Interviewer: How does a small protein grip a surface where greasy side chains sit among charges and polar loops? That is the problem posed by this site on dihydrodipicolinate synthetase from Sphingobacterium.

The target sequence: MKRLDNAKKELLFAGGVFPANPLCLDEHRQLDEEGQRLLTKYYVASGADGIAIGVHSTQFEIRLPEHNLLEDVFRITSEVVDSCELDRPFIKIAGIVGSTEQAVSEARLAVEYGYDMGLLSMGGLQNLTEEQILKRTEAVSQVIPVFGFYLQPSVGGRVFSYDFWAKFVNIDNVIAIKCASFNRYQTLDVVRAIANSPRRNDIALYTGNDDNIVADLMSIYRFNVNGQERTVEFKGGLLGHWAVWTSKAVELLKLVKDFKANPTYEKWTHLQVLNNQTTDANAALFDVAHDFHGCIPGIHEVLHRQGLMKGIWCLNPDETLSEGQSEELTRIQYDYPLLNDDGFVADFLKQNN

The starting minibinder, 92 residues long: SDDDDLLEELNELMAAINELGEELHEADDDEAEEIAEQLRELAERYAAKLKEYTKGGSVSIYFTEANAKSGGSGKTVYLLIKFRGYAIFLYF

This is the structural model for those sequences.
Amino acid sequence: MKRLDNAKKELLFAGGVFPANPLCLDEHRQLDEEGQRLLTKYYVASGADGIAIGVHSTQFEIRLPEHNLLEDVFRITSEVVDSCELDRPFIKIAGIVGSTEQAVSEARLAVEYGYDMGLLSMGGLQNLTEEQILKRTEAVSQVIPVFGFYLQPSVGGRVFSYDFWAKFVNIDNVIAIKCASFNRYQTLDVVRAIANSPRRNDIALYTGNDDNIVADLMSIYRFNVNGQERTVEFKGGLLGHWAVWTSKAVELLKLVKDFKANPTYEKWTHLQVLNNQTTDANAALFDVAHDFHGCIPGIHEVLHRQGLMKGIWCLNPDETLSEGQSEELTRIQYDYPLLNDDGFVADFLKQNN
Amino acid sequence: SDDDDLLEELNELMAAINELGEELHEADDDEAEEIAEQLRELAERYAAKLKEYTKGGSVSIYFTEANAKSGGSGKTVYLLIKFRGYAIFLYF
């Protein structure tokens, strides 16, 4: 059973930026290993606190036998992080999917390649009871520290009861939960479960709600639990949106932490503006107008424009930008200069080319 | 509502896929071949219903069979479904 190292645990609970890593391909839709290594270095240089690979942004097609890229992306990403010889903690997060047997197998592979945590998806498991999903979580937690993942029902997740979350947070090697419910009431079930748990200080709450990033990070949840005030807050994010403009995401989290430590009206006003700008940028990035068809290509387009990725190719050739999406990406780049990190990327590329 | 009914049907089909996939692990070679055929049919029904749920939106389904190295039935089934900017991945 792998445990999370104390320095990395301190980082996780201090709050971090965790980009969900995309897959770099060439024009033949083959893995661009040099590109993948460069992109990983960009996330490290941006000041991210870790990375997540083998997740949805990496494209689950990497697991199909005709591609068979999961081990390669785990290896390459881990090698790059280790080669940086960082003198700061940095958390390597592996995406983990499927039934118990598959999930345990992927967790073992992640441990083999030096991953610190597994982001444990629960999508596609509608036949399992809540108790069976808790048993699945326990089995994976015997291999690797678990980063829980609340996935919204509309994309293959399901609604879980408060009682489920109350039990989930008490699993010993569960250390964090990514809330991507896209639903405030369902988020409150997780938050309240943490607040009421004897393990409340052992579970780091993270946002996955790409449409509500700043508001989530600014949220303060308080409960009276047996006569004691208990506060729960999002520590940071594990987000597809943060695969782009990542140095600005690091800056944003610092602004939120500074505001919480030393609040002023000017800081609050600035964060309120950034909140709505970030959500509008996400609408373009994820292609909300076309039911998210261009979500992954949108991420690739930003990186391609910046010179971090050779093209916007996906393993599925039908995944392309939707009509009008490129213009929307140009619009938000022009409208919201505070969100853009082109200058940082240009300097990064000079130093690493 | 119609969307709630469609989602319930999708959940029932996914549950059936998972239950039948569990049987693959204990099946002999003849049983495994039949189960894989039934899984393909359920996956196709799921994709058709999902296309109805997304009102003709983009739905991609991948169904692939492979021979296992050793143990079990000697057959593995991979199912990947993509819709609404996300994906479901299973194998049996």

Designer: It has to cover nonpolar surface while finding partners for any polar groups it takes out of water. Every structure and change in binding here is a prediction, not a measurement. Each variant is compared with the parent sequence, meaning the best design so far.

Interviewer: Is E19P together with Y78E harmful or helpful?

Designer: Very harmful, by the prediction. In the parent sequence, binder E19 in helix 1 grazes target N127, and binder Y78 in strand 2 rests on target P65. The variant cannot be placed reliably on the target. Proline may disrupt the helix, and glutamate may be a poor substitute for a ring against P65, but the effects cannot be separated. Both swaps are dropped.

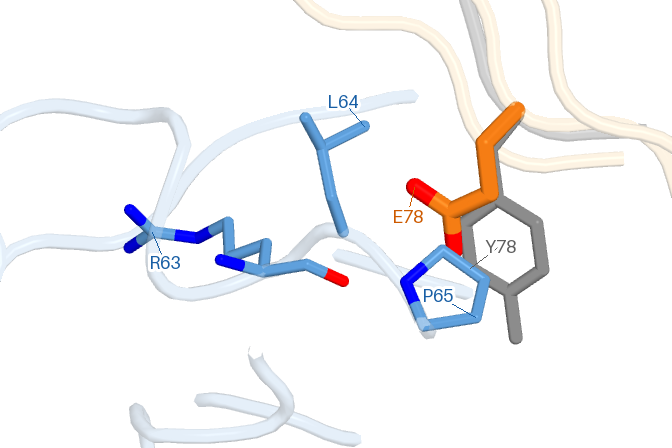
Binder swap Y78E, with the old side chain in gray, the new one in orange, and target R63, L64 and P65 in blue. Each close-up shows one of several predicted models, with close polar atoms joined by dashes; the discussion ignores those that don't recur across predictions.

Interviewer: Were the binder to carry S60N, how would it fare?

Designer: Likely on par with the parent sequence, which stays. In strand 1, binder S60 only brushes target N316, and asparagine finds no lasting partner. Binder L90 settles against target G124, with no evident net benefit.

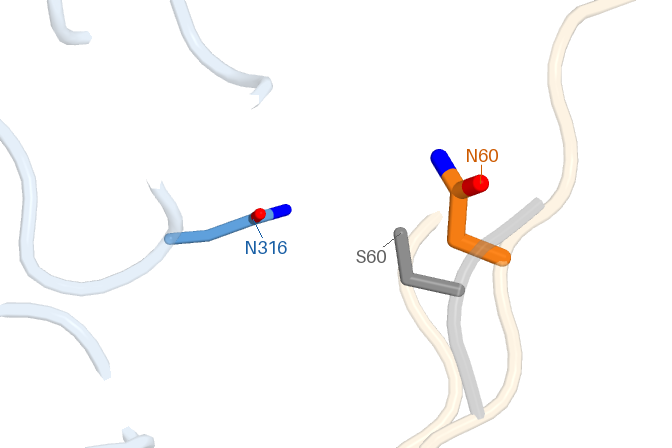
Binder swap S60N beside target N316.

Interviewer: Does L80M with Y86G bring about stronger binding?

Designer: No, predicted binding weakens, so neither is kept. Methionine in strand 2 meets target F60, E61 and L64, just as leucine does. In strand 3, however, binder Y86 lies against target H56, F60, L151 and V155, whereas glycine hardly reaches F60 and V155. The binder shifts, losing contacts that include its R84 salt bridge to target D291. The missing ring is the likelier cause, though it is never removed alone.

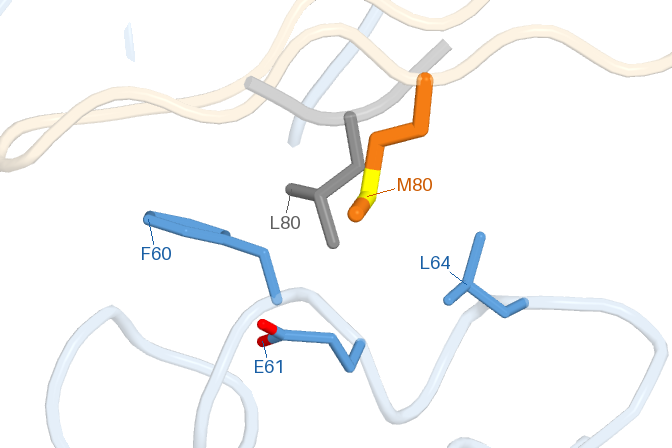
Binder swap L80M with target F60, E61 and L64.

Interviewer: True or false: R84S with L90F would favor binding.

Designer: False; the pair is predicted to disfavor it and is dropped. Binder R84, in a loop, forms a salt bridge with target D291, which serine replaces with a hydrogen bond. Position 90 in strand 3 only skims the target with either side chain. Losing the charge pair plausibly hurts, despite new hydrogen bonds elsewhere, but binder F89 also leaves target F60, and either swap could be responsible.

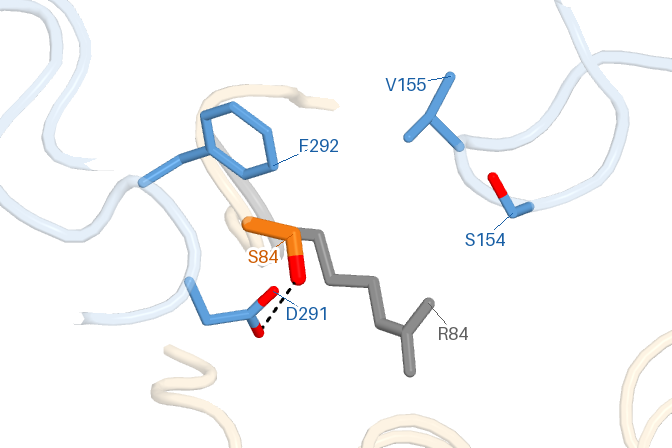
Binder swap R84S with target S154, V155, D291 and F292.

Interviewer: Does L80F with A87V help or harm?

Designer: It apparently does great harm to predicted binding, so the parent sequence stands. Binder L80 and A87, on neighboring strands, both touch target F60. With both enlarged, no trustworthy bound arrangement emerges. Crowding around F60 is a reasonable inference, without singling out either swap.

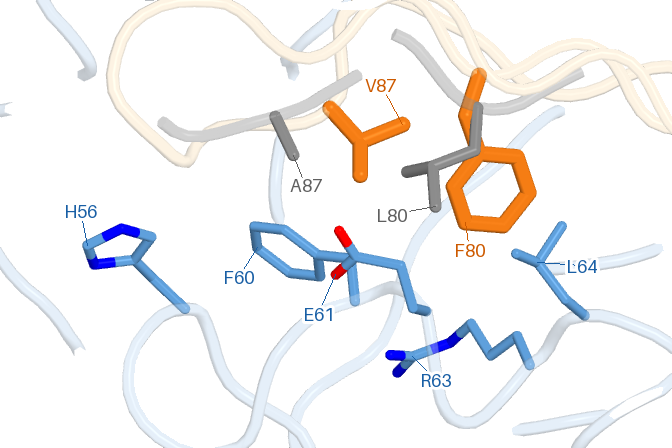
Binder swaps L80F and A87V with target H56, F60, E61, R63 and L64.

Interviewer: How would the binder fare if it carried K82R?

Designer: Likely better, and this variant becomes the parent sequence. Lysine in strand 2 already forms salt bridges with target E61 and E319. Arginine preserves them, lies against E319 and adds a hydrogen bond to target H56. Its broad, flat guanidinium group can donate hydrogen bonds in several directions, which may outweigh the lost contact between binder A87 and target F60.

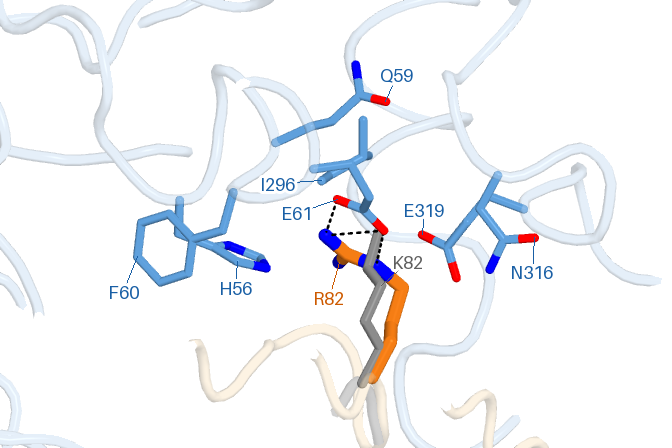
Binder swap K82R among target residues including H56, E61 and E319.

Interviewer: Does E22A strengthen binding?

Designer: No; computed binding about matches the parent sequence, so E22 stays. Neither glutamate nor alanine at this helix 1 position engages the target consistently, so there seems little to gain or lose.

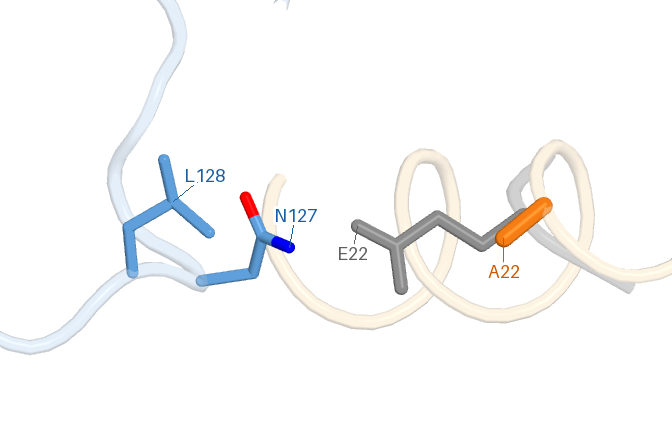
Binder swap E22A with target N127 and L128.

Interviewer: True or false: F89D would improve on the parent sequence.

Designer: False; it is expected to bind far worse and is discarded. Binder F89, in strand 3, nestles against target F60, R63, L64 and Q102. With aspartate, the binder has no convincing placement. Burying a short, charged side chain there probably costs too much in lost hydration, even with R63 nearby.

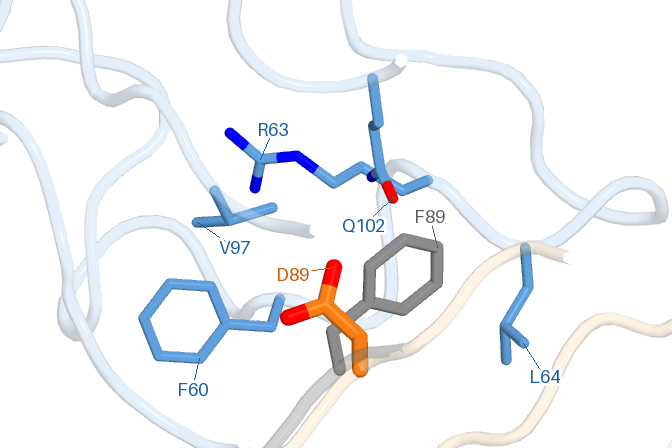
Binder swap F89D with target F60, R63, L64, V97 and Q102.

Interviewer: Is L80Y harmful or helpful?

Designer: Severely harmful in the prediction, so leucine remains. Tyrosine still touches target F60 and E61, even hydrogen bonding to E61, but gives up target L64. Binder S58 and S60 also lose the hydrogen bonds they make in the current parent sequence to target H293 and N316. A bulky ring may fit poorly here, which would agree with the variant containing L80F.

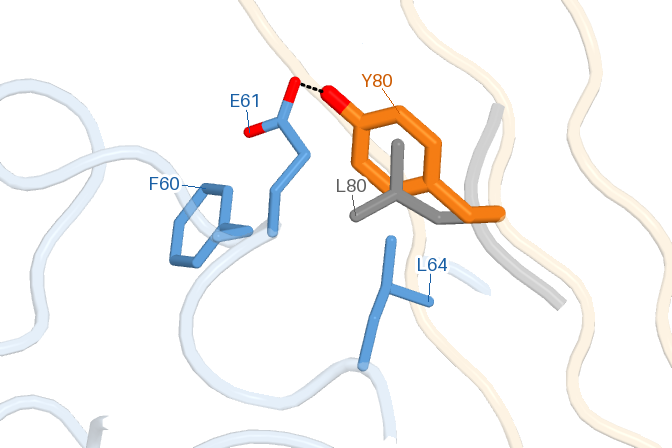
Binder swap L80Y with target F60, E61 and L64.

Interviewer: Were the binder to carry F89L, how would it compare?

Designer: Likely about level, and the parent sequence keeps F89. Leucine holds on to target R63 but loses F60, L64 and Q102, so the contacts alone don't explain the tie. Set beside F89D, it suggests that nonpolar character matters more here than the ring itself.

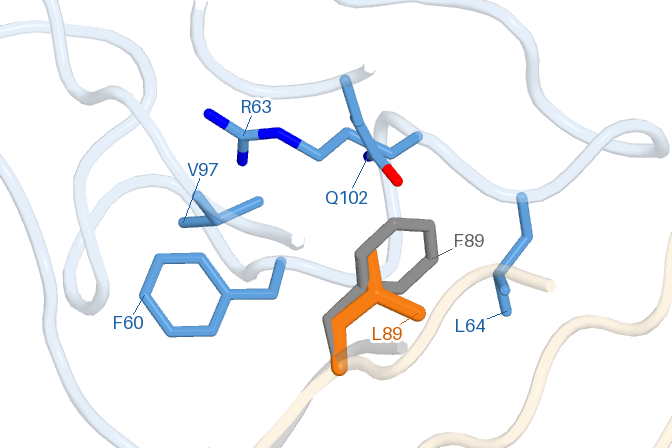
Binder swap F89L with target F60, R63, L64, V97 and Q102.

Interviewer: Does T64I lead to tighter binding?

Designer: Yes, tighter binding is predicted, and I64 joins R82 in the parent sequence. Both threonine and isoleucine sit against target P65 from strand 1, and the larger isoleucine may cover that ring better. Elsewhere, binder A15, Y62 and A87 pick up contacts with target Q126, E61 and F60, respectively, while binder S58 loses its hydrogen bond to target H293.

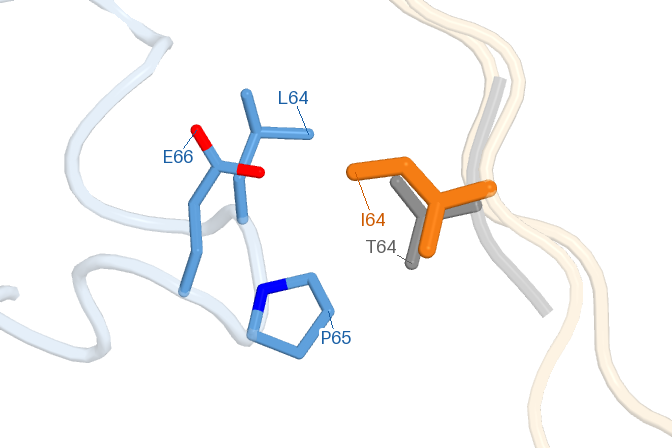
Binder swap T64I with target L64, P65 and E66.

Interviewer: True or false: I64H would favor binding.

Designer: False; modelled binding is essentially unaffected, so I64 stays. Histidine also leans on target P65, while binder Y62 trades target E61 and N316 for E66. Since the more polar histidine does about as well as isoleucine, their advantage over threonine may reflect size more than greasiness.

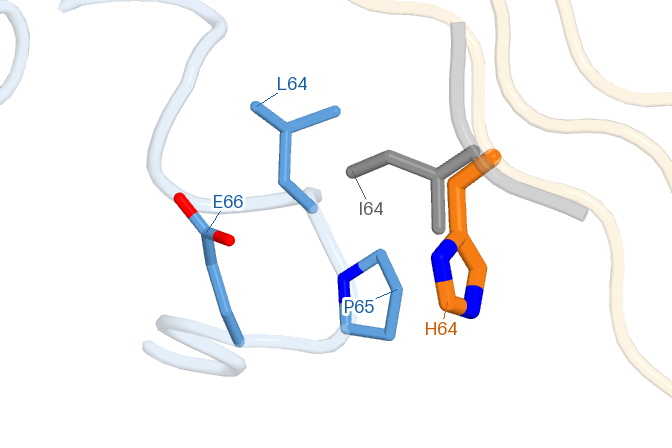
Binder swap I64H with target L64, P65 and E66.

Interviewer: Is Y62K with Y91R harmful or helpful?

Designer: Helpful, the prediction suggests, and both are carried forward. In strand 1, binder Y62 contacts target E61, L64 and N316, whereas lysine forms a salt bridge with target E66. In strand 3, binder Y91 scarcely reaches target Q102, while arginine rests against it. Either the charge pairing or the fuller contact could account for the gain, since the swaps come together.

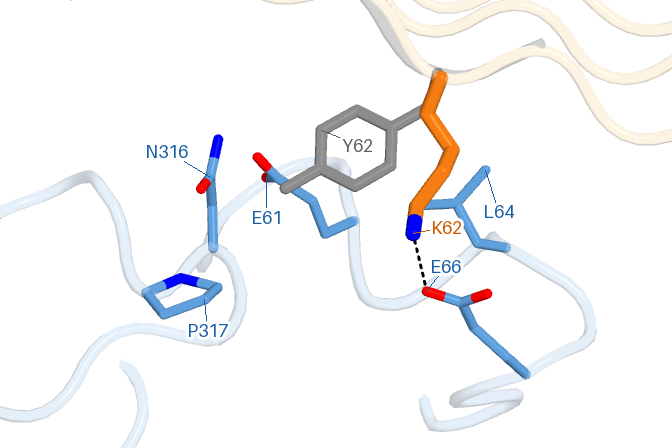
Binder swap Y62K with target E61, L64, E66, N316 and P317.

Interviewer: Which design comes out best overall?

Designer: The one carrying K82R, T64I, Y62K and Y91R. It is predicted to bind far better than the starting design, and its interface is modelled with confidence.

Its sequence: SDDDDLLEELNELMAAINELGEELHEADDDEAEEIAEQLRELAERYAAKLKEYTKGGSVSIKFIEANAKSGGSGKTVYLLIRFRGYAIFLRF

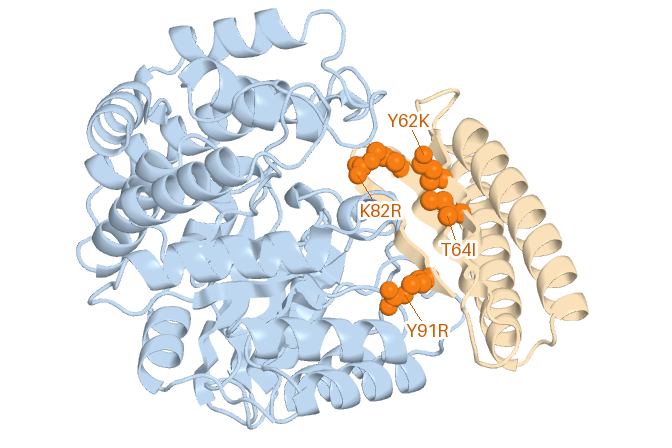
The whole final complex, with the target in pale blue, the binder in pale orange, and side chains that differ from the start as orange spheres.

Interviewer: So what does this target want from a binder?

Designer: The predictions favor a fitted nonpolar center with positive charges facing the target's acidic residues. Binder L80 covers target F60, E61 and L64, and binder Y86 spans target H56, F60, L151 and V155. Position 89 accepts phenylalanine or leucine. Against target P65, isoleucine or histidine at 64 serves alongside binder Y78. Helix 1 adds hydrogen bonds from N11 and N18 to target Q126 and the G124 backbone, though no swap tests them.

For charge, the clearest case is arginine at 82, reaching target E61, E319 and H56. Binder R84 opposite target D291, K62 opposite E66 and R91 against Q102 also look favorable, but that evidence comes from paired swaps.

The predictions argue against aspartate at 89 and tyrosine at 80. Less directly, they warn against enlarging 80 and 87 together, stripping the rings from 78 or 86, and putting proline in helix 1.